# Nanobody variants against a DNA-binding protein

The nanobody covers a mostly helical surface of its target, a DNA-binding protein. One part of this surface is rich in acidic side chains, while the other presents leucine, alanine and tyrosine, with a few charged residues among them. All structures here are computed, and each verdict on stronger, weaker or unchanged binding comes from calculation rather than measurement.

Target sequence: MMKTEQAIIELLALPQLADSPARGRFTSGETADAASYLAEDIAEARVRISDEQRDGLLAGIEEYADGDRDLFEAYARLLNPENWE

Starting nanobody: AVQLQASGGGFVQPGGSLRLSCAASGFAFSDYPMGWFRQAPGKEREFVSAIYAFDGNTYYADSVKGRFTISRDNSKNTVYLQMNSLRAEDTATYYCARNRRLVAPDHSPEAEYVVWGQGTQVTVSS

Residues are numbered sequentially along each chain, not by an antibody scheme. Every substitution is in the binder, and each round starts from the best design so far and is compared with it.

## Round 1: F54L

Phe54, in the binder's CDR2, rests against target Asp70, Leu71 and Ala74. Following F54L, the complex is predicted to be about equally stable. Leucine still reaches Leu71 and Ala74 but loses Asp70, so a smaller hydrophobic side chain appears adequate in this design. The substitution is not kept.

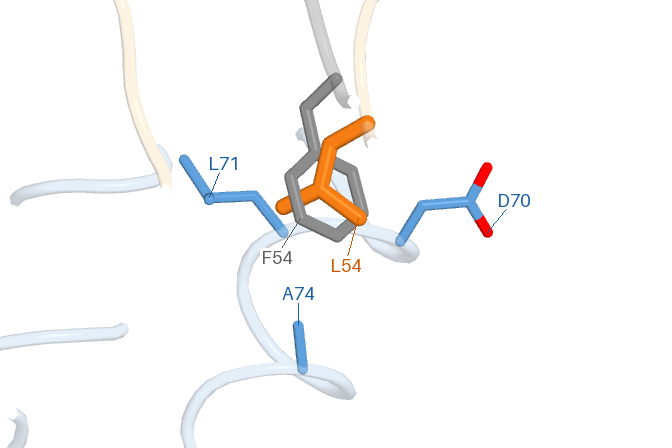
F54L, with the old side chain in gray, the new one in orange, and target Asp70, Leu71 and Ala74 in blue. In every panel, a dashed line is a polar contact in that particular model; only those that persist from model to model count as bonds in the text.

## Round 2: L102I

Binder Leu102, in CDR3, sits against target Ala74, Tyr75 and Leu78, and its backbone hydrogen-bonds to target Glu40. In a word, the prediction for L102I is worse. Isoleucine has the same partners, so the contacts do not explain the loss, though branching nearer the backbone may fit less comfortably. Leu102 stays.

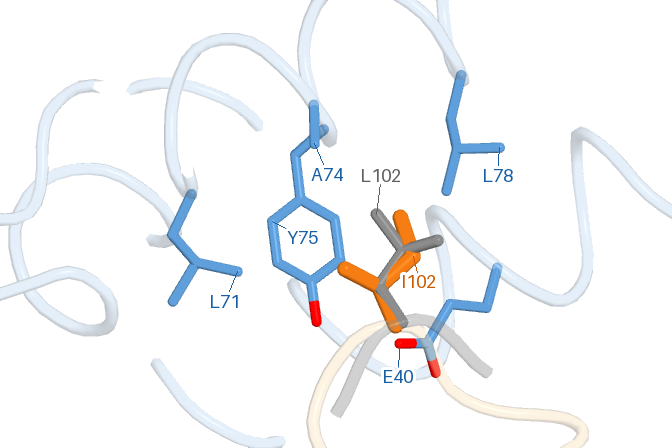
L102I beside target Glu40, Leu71, Ala74, Tyr75 and Leu78.

## Round 3: D31L

Asp31, in the binder's CDR1, touches target Ala74 and forms a salt bridge with target Arg77. D31L probably makes no real difference to predicted affinity. Leucine gives up the charge pair and lies against target Ala74, Arg77 and Leu78, while binder Phe54 loses touch with target Asp70. The added packing may offset the missing salt bridge here. Asp31 is retained.

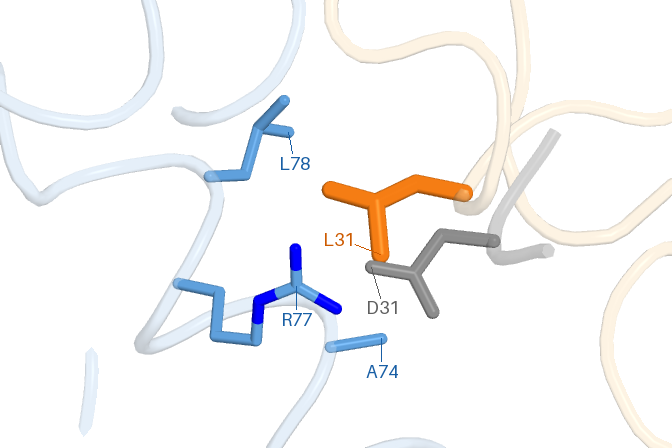
D31L with target Ala74, Arg77 and Leu78.

## Round 4: D31A

The same aspartate, with its contacts to target Ala74 and Arg77, is now cut back to a methyl group. Following D31A, the modelled complex is less stable. Alanine makes no lasting contact with the target, although binder Leu102 gains packing against target Glu40. Unlike leucine, alanine is presumably too short to offer anything in exchange for the salt bridge. It is dropped.

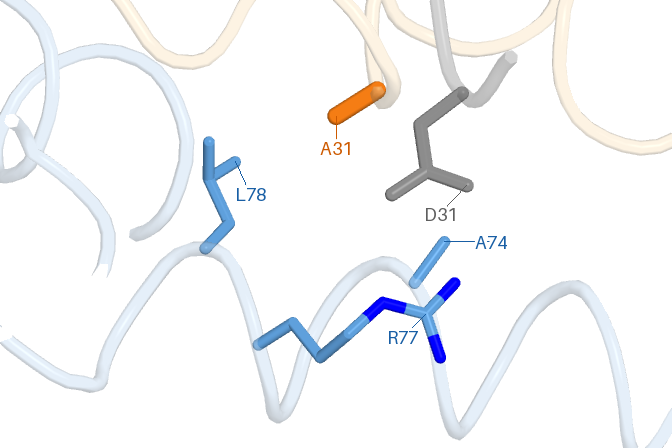
D31A near target Ala74, Arg77 and Leu78.

## Round 5: L102K

L102K puts a positive charge where binder Leu102 meets target Ala74, Tyr75 and Leu78 and bonds through its backbone to Glu40. In short, the prediction is far worse. The variant cannot be placed reliably on the target, so its contacts are unknown. A likely cause is the cost of burying a charged group among largely nonpolar side chains. Leu102 stays.

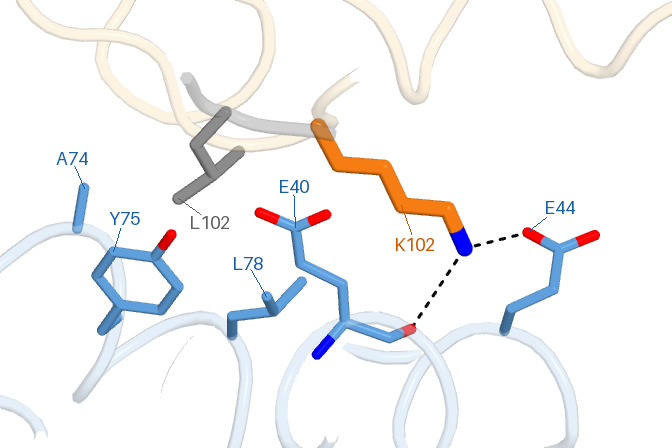
L102K with target Glu40, Glu44, Ala74, Tyr75 and Leu78.

## Round 6: R101W and V114A

Both substitutions are in CDR3. Binder Arg101 lies along target Tyr37 and Glu40, hydrogen-bonding to the first and forming a salt bridge with the second, while binder Val114 touches target Glu44. The expected effect of R101W with V114A is a large loss in affinity. No dependable binding arrangement emerges, and this round alone cannot divide the blame. Neither is kept.

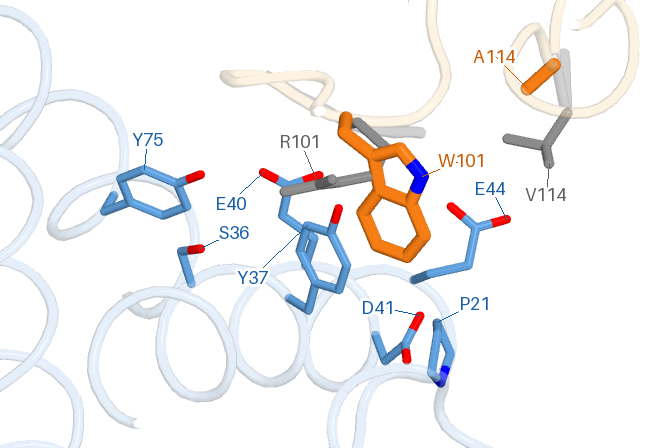
R101W and V114A with target residues including Tyr37, Glu40, Asp41 and Glu44.

## Round 7: R101W

Here binder Arg101, the partner of target Tyr37 and Glu40, is replaced alone. Following R101W, the complex is predicted to be far less stable, again with no trustworthy placement. This substitution is therefore enough to produce a large loss, and the effect of V114A remains unknown. Tryptophan is bulky and uncharged, and probably cannot stand in for a flexible cation beside acidic residues. Arg101 stays.

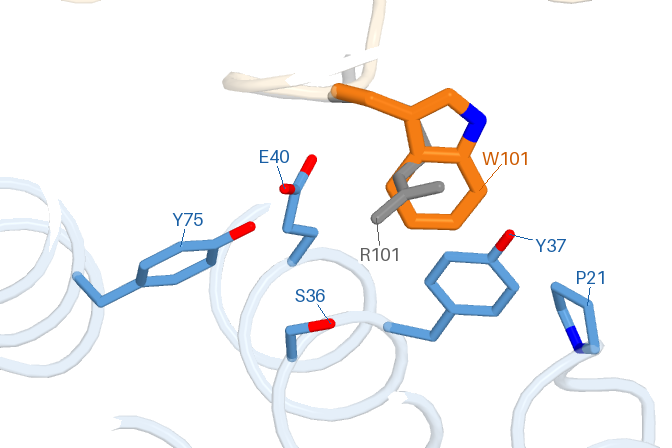
R101W with target Pro21, Ser36, Tyr37, Glu40 and Tyr75.

## Round 8: D31I and V103I

Binder Asp31 contacts target Ala74 and Arg77, and Val103 in CDR3 leans on target Leu71. In a word, the prediction for D31I with V103I is neutral. Ile31 touches target Ala74 and Leu78 with no salt bridge, and Ile103 still meets Leu71. Packing may again be replacing charge at position 31, but the two substitutions could also be cancelling each other. Neither is carried forward.

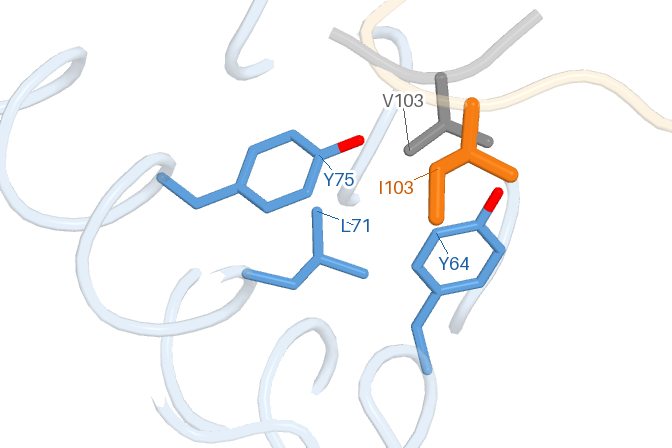
V103I with target Tyr64, Leu71 and Tyr75.

## Round 9: F54Y

F54Y adds a hydroxyl to the binder ring that covers target Asp70, Leu71 and Ala74. Computed affinity probably does not change much. Tyrosine keeps only the Leu71 contact, which suggests that the other two contribute little in this design. Phe54 remains.

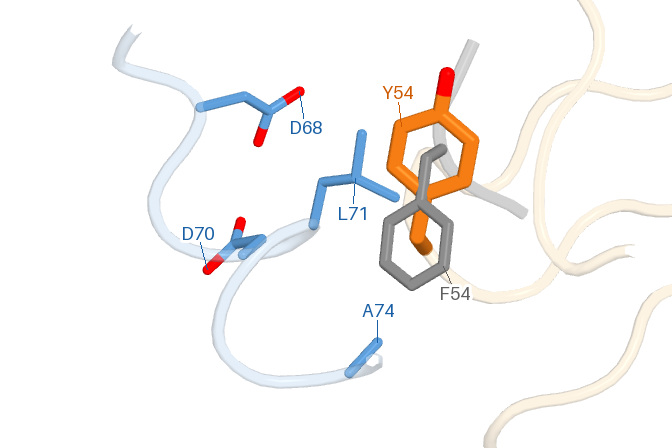
F54Y with target Asp68, Asp70, Leu71 and Ala74.

## Round 10: Y32F

Tyr32, in the binder's CDR1, rests on target Leu78. Following Y32F, the complex is predicted to be far more stable, and this variant becomes the best design so far.

Phe32 keeps the Leu78 contact. Elsewhere, binder Arg101 gains a salt bridge with target Asp41, and its hydrogen bond to target Tyr37 moves to that residue's backbone. A ring without a hydroxyl may suit the nonpolar leucine better and let CDR3 settle more favorably, though that link is an inference.

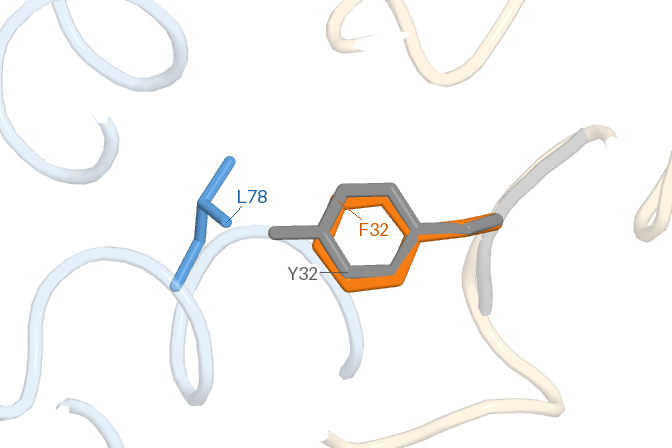
Y32F beside target Leu78.

## Round 11: L102T and V103L

Binder Leu102 contacts target Glu40, Ala74, Tyr75 and Leu78, and its neighbor Val103 now touches target Tyr64 as well as Leu71. Summed up, L102T with V103L is predicted to be far worse. The calculation finds no convincing way to seat the binder. A small, polar threonine at position 102 is a plausible cause given the earlier losses there, but neither substitution is tested alone. Both are discarded.

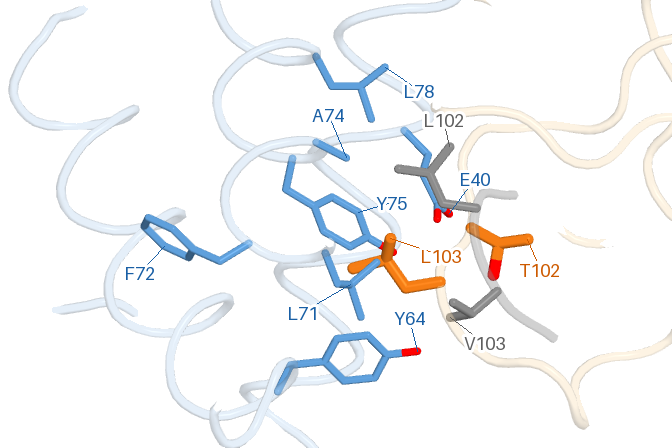
L102T and V103L laid onto the earlier design's pose, with target residues including Glu40, Tyr64, Leu71, Tyr75 and Leu78.

## Round 12: F54L

F54L returns in a binder that carries Phe32, with Phe54 still against target Asp70, Leu71 and Ala74. The expected result is a large loss in affinity, so Phe54 stays.

As in round 1, leucine holds Leu71 and Ala74 and loses Asp70. This time binder Arg101 also loses its salt bridge to target Asp41 and reverts to its earlier hydrogen bond with target Tyr37. The arrangement that accompanied Y32F may thus depend on the ring at position 54, which would explain why a once neutral substitution is now costly.

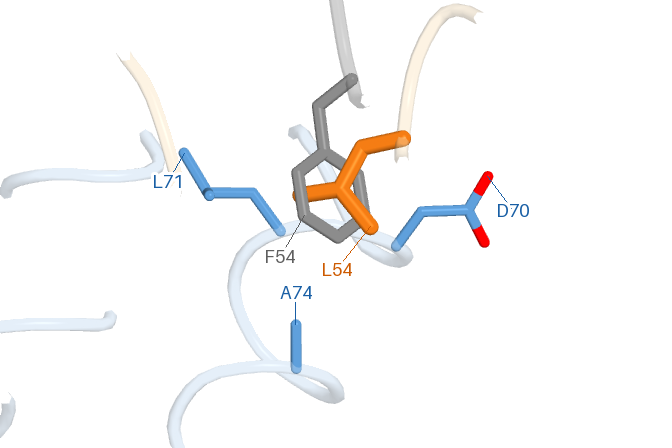
F54L with target Asp70, Leu71 and Ala74.

## Round 13: V114T

Binder Val114 presents a nonpolar side chain to the charged target Glu44. Following V114T, the modelled complex is more stable, making this the best design so far.

Threonine has nearly the shape of valine, and it keeps the packing while adding a hydrogen bond to Glu44. Binder Arg100 also comes to lie against that glutamate, whereas binder Arg98 loses its salt bridge to it. Giving the carboxylate a hydroxyl partner probably helps outweigh that loss.

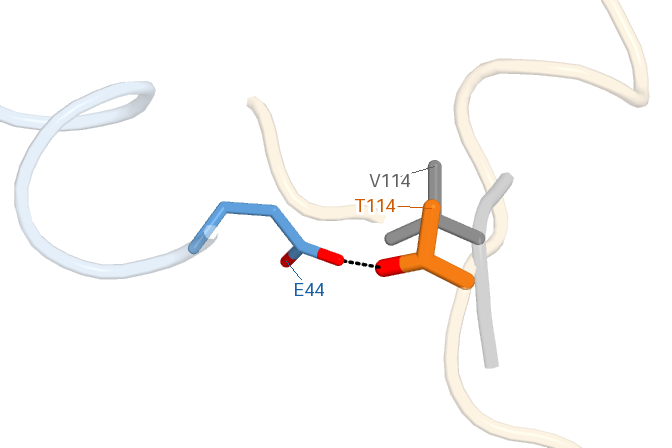
V114T beside target Glu44.

## Round 14: D31L

D31L is repeated with Phe32 and Thr114 in place, where binder Asp31 still touches target Ala74 and pairs with Arg77. In short, the prediction is far worse, and Asp31 stays.

Leucine again meets target Ala74, Arg77 and Leu78, and binder Phe54 again loses target Asp70. Binder Arg98 regains its salt bridge with target Glu44. The local changes match those of round 3, so they do not explain the different outcome. The bridge to Arg77 may matter more in this version of the interface.

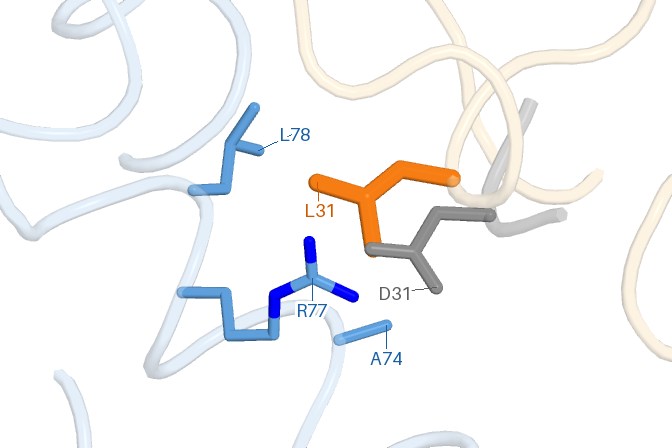
D31L beside target Ala74, Arg77 and Leu78.

## Round 15: F32Y and R100E

F32Y restores the hydroxyl on the binder ring next to target Leu78. R100E reverses the charge of a CDR3 residue lying against target Glu44. Together they are expected to cost a great deal of affinity, and no reliable model of the complex results. The first undoes a favorable substitution, and the second probably brings repulsion from target Asp41 and Glu44, but their shares cannot be separated. Neither is kept.

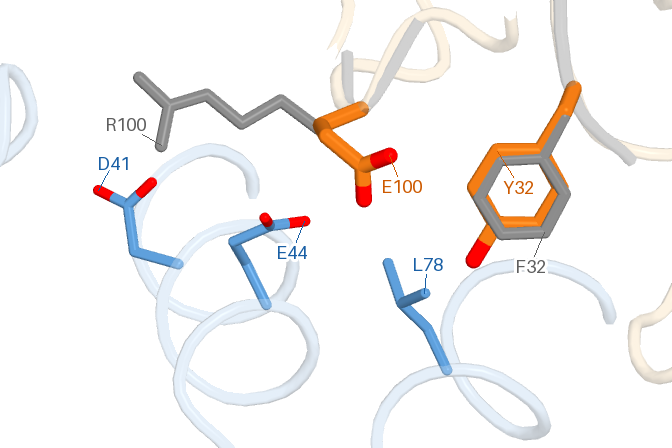
F32Y and R100E laid onto the earlier design's pose, with target Asp41, Glu44 and Leu78.

## Round 16: A28T and A104P

Binder Ala28, in CDR1, only grazes target Arg77, and Ala104, in CDR3, has no consistent target contact. Following A28T and A104P, the complex is predicted to be more stable, and both join the best design so far.

Thr28 now sits against Arg77, Pro104 still has no regular partner, and binder Val103 loses its contact with target Tyr64. Threonine may add useful packing and proline may stiffen the loop, but either or both could be responsible.

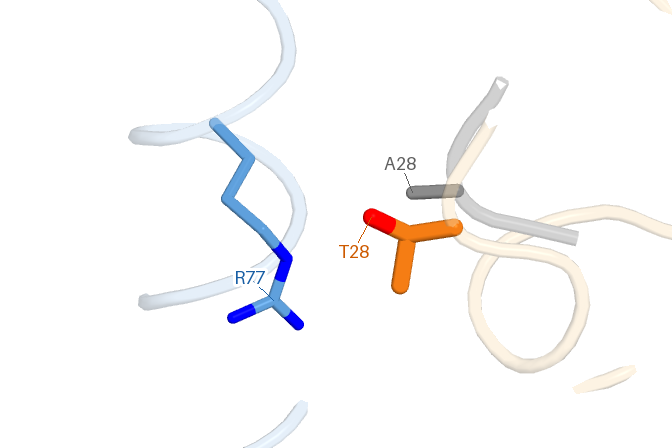
A28T beside target Arg77.

## Round 17: L102I

L102I is tried in the updated binder, where Leu102 retains its contacts with target Glu40, Ala74, Tyr75 and Leu78. In a word, the prediction is worse. Isoleucine keeps these partners, but binder Arg101 loses its hydrogen bond to the backbone of target Tyr37, and binder Val103 comes away from target Leu71. The altered branching seems to disturb its neighbors in the loop. Leu102 stays.

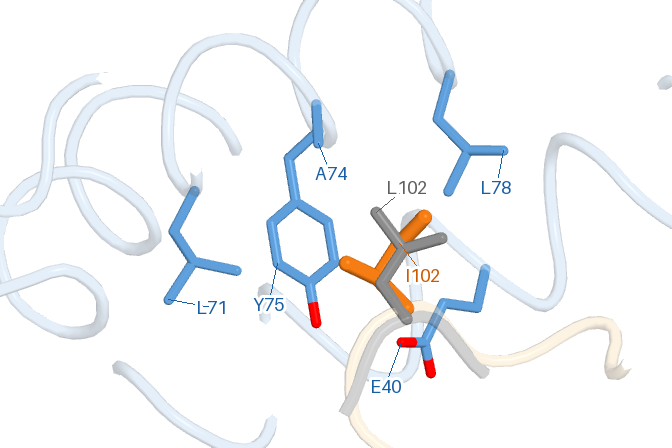
L102I with target Glu40, Leu71, Ala74, Tyr75 and Leu78.

## Round 18: R100N

Binder Arg100 forms a salt bridge with target Asp41 and rests against Glu44. R100N is expected to bring a large loss in affinity, and the variant's position on the target is left uncertain. Asparagine is short and neutral, which suggests that losing arginine's reach and charge is damaging even without added repulsion. Arg100 is retained.

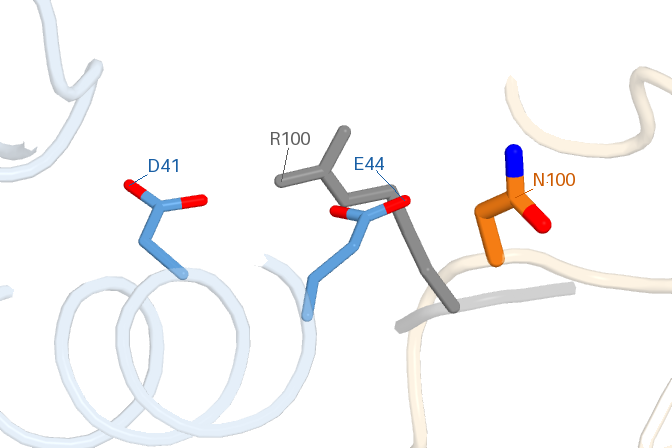
R100N with target Asp41 and Glu44.

## The final design

The best design overall is that of round 16, which carries A28T, Y32F, A104P and V114T. It is predicted to bind far better than the starting nanobody, and its interface is modelled with confidence.

Final sequence: AVQLQASGGGFVQPGGSLRLSCAASGFTFSDFPMGWFRQAPGKEREFVSAIYAFDGNTYYADSVKGRFTISRDNSKNTVYLQMNSLRAEDTATYYCARNRRLVPPDHSPEAEYTVWGQGTQVTVSS

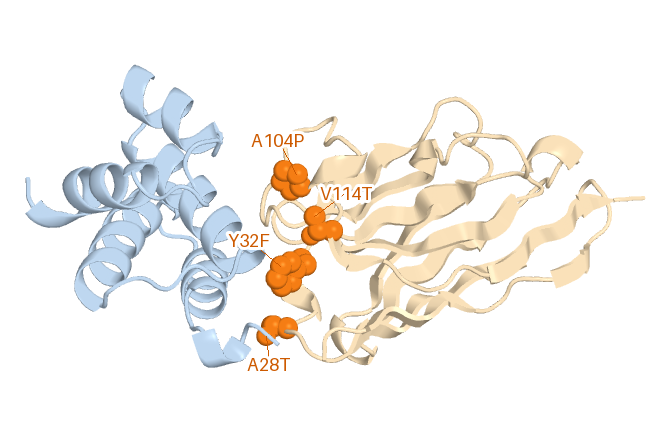
The final complex, with the target in pale blue, the binder in pale orange, and side chains that differ from the start as orange spheres.

## What this target wants from a binder

At the target's acidic patch of Glu40, Asp41 and Glu44, the predictions favor arginine at binder positions 100 and 101 and a small hydrogen-bonding threonine at 114. Against target Leu71, Ala74, Tyr75 and Leu78, they favor hydrophobic side chains of particular shapes: leucine at binder position 102 and phenylalanine at 32 and 54, with valine sufficient at 103. Beside target Arg77, they favor keeping aspartate at binder position 31. Binder Thr28 and Pro104 are supported only as a pair.

The predictions argue against asparagine or, probably, an acid at binder position 100, tryptophan at 101, a charged or β-branched residue at 102, tyrosine at 32 and alanine at 31. Leucine at 31 or 54 looks harmless in the starting design but is strongly disfavored in the improved ones, so a neutral result is worth rechecking whenever the rest of the interface changes.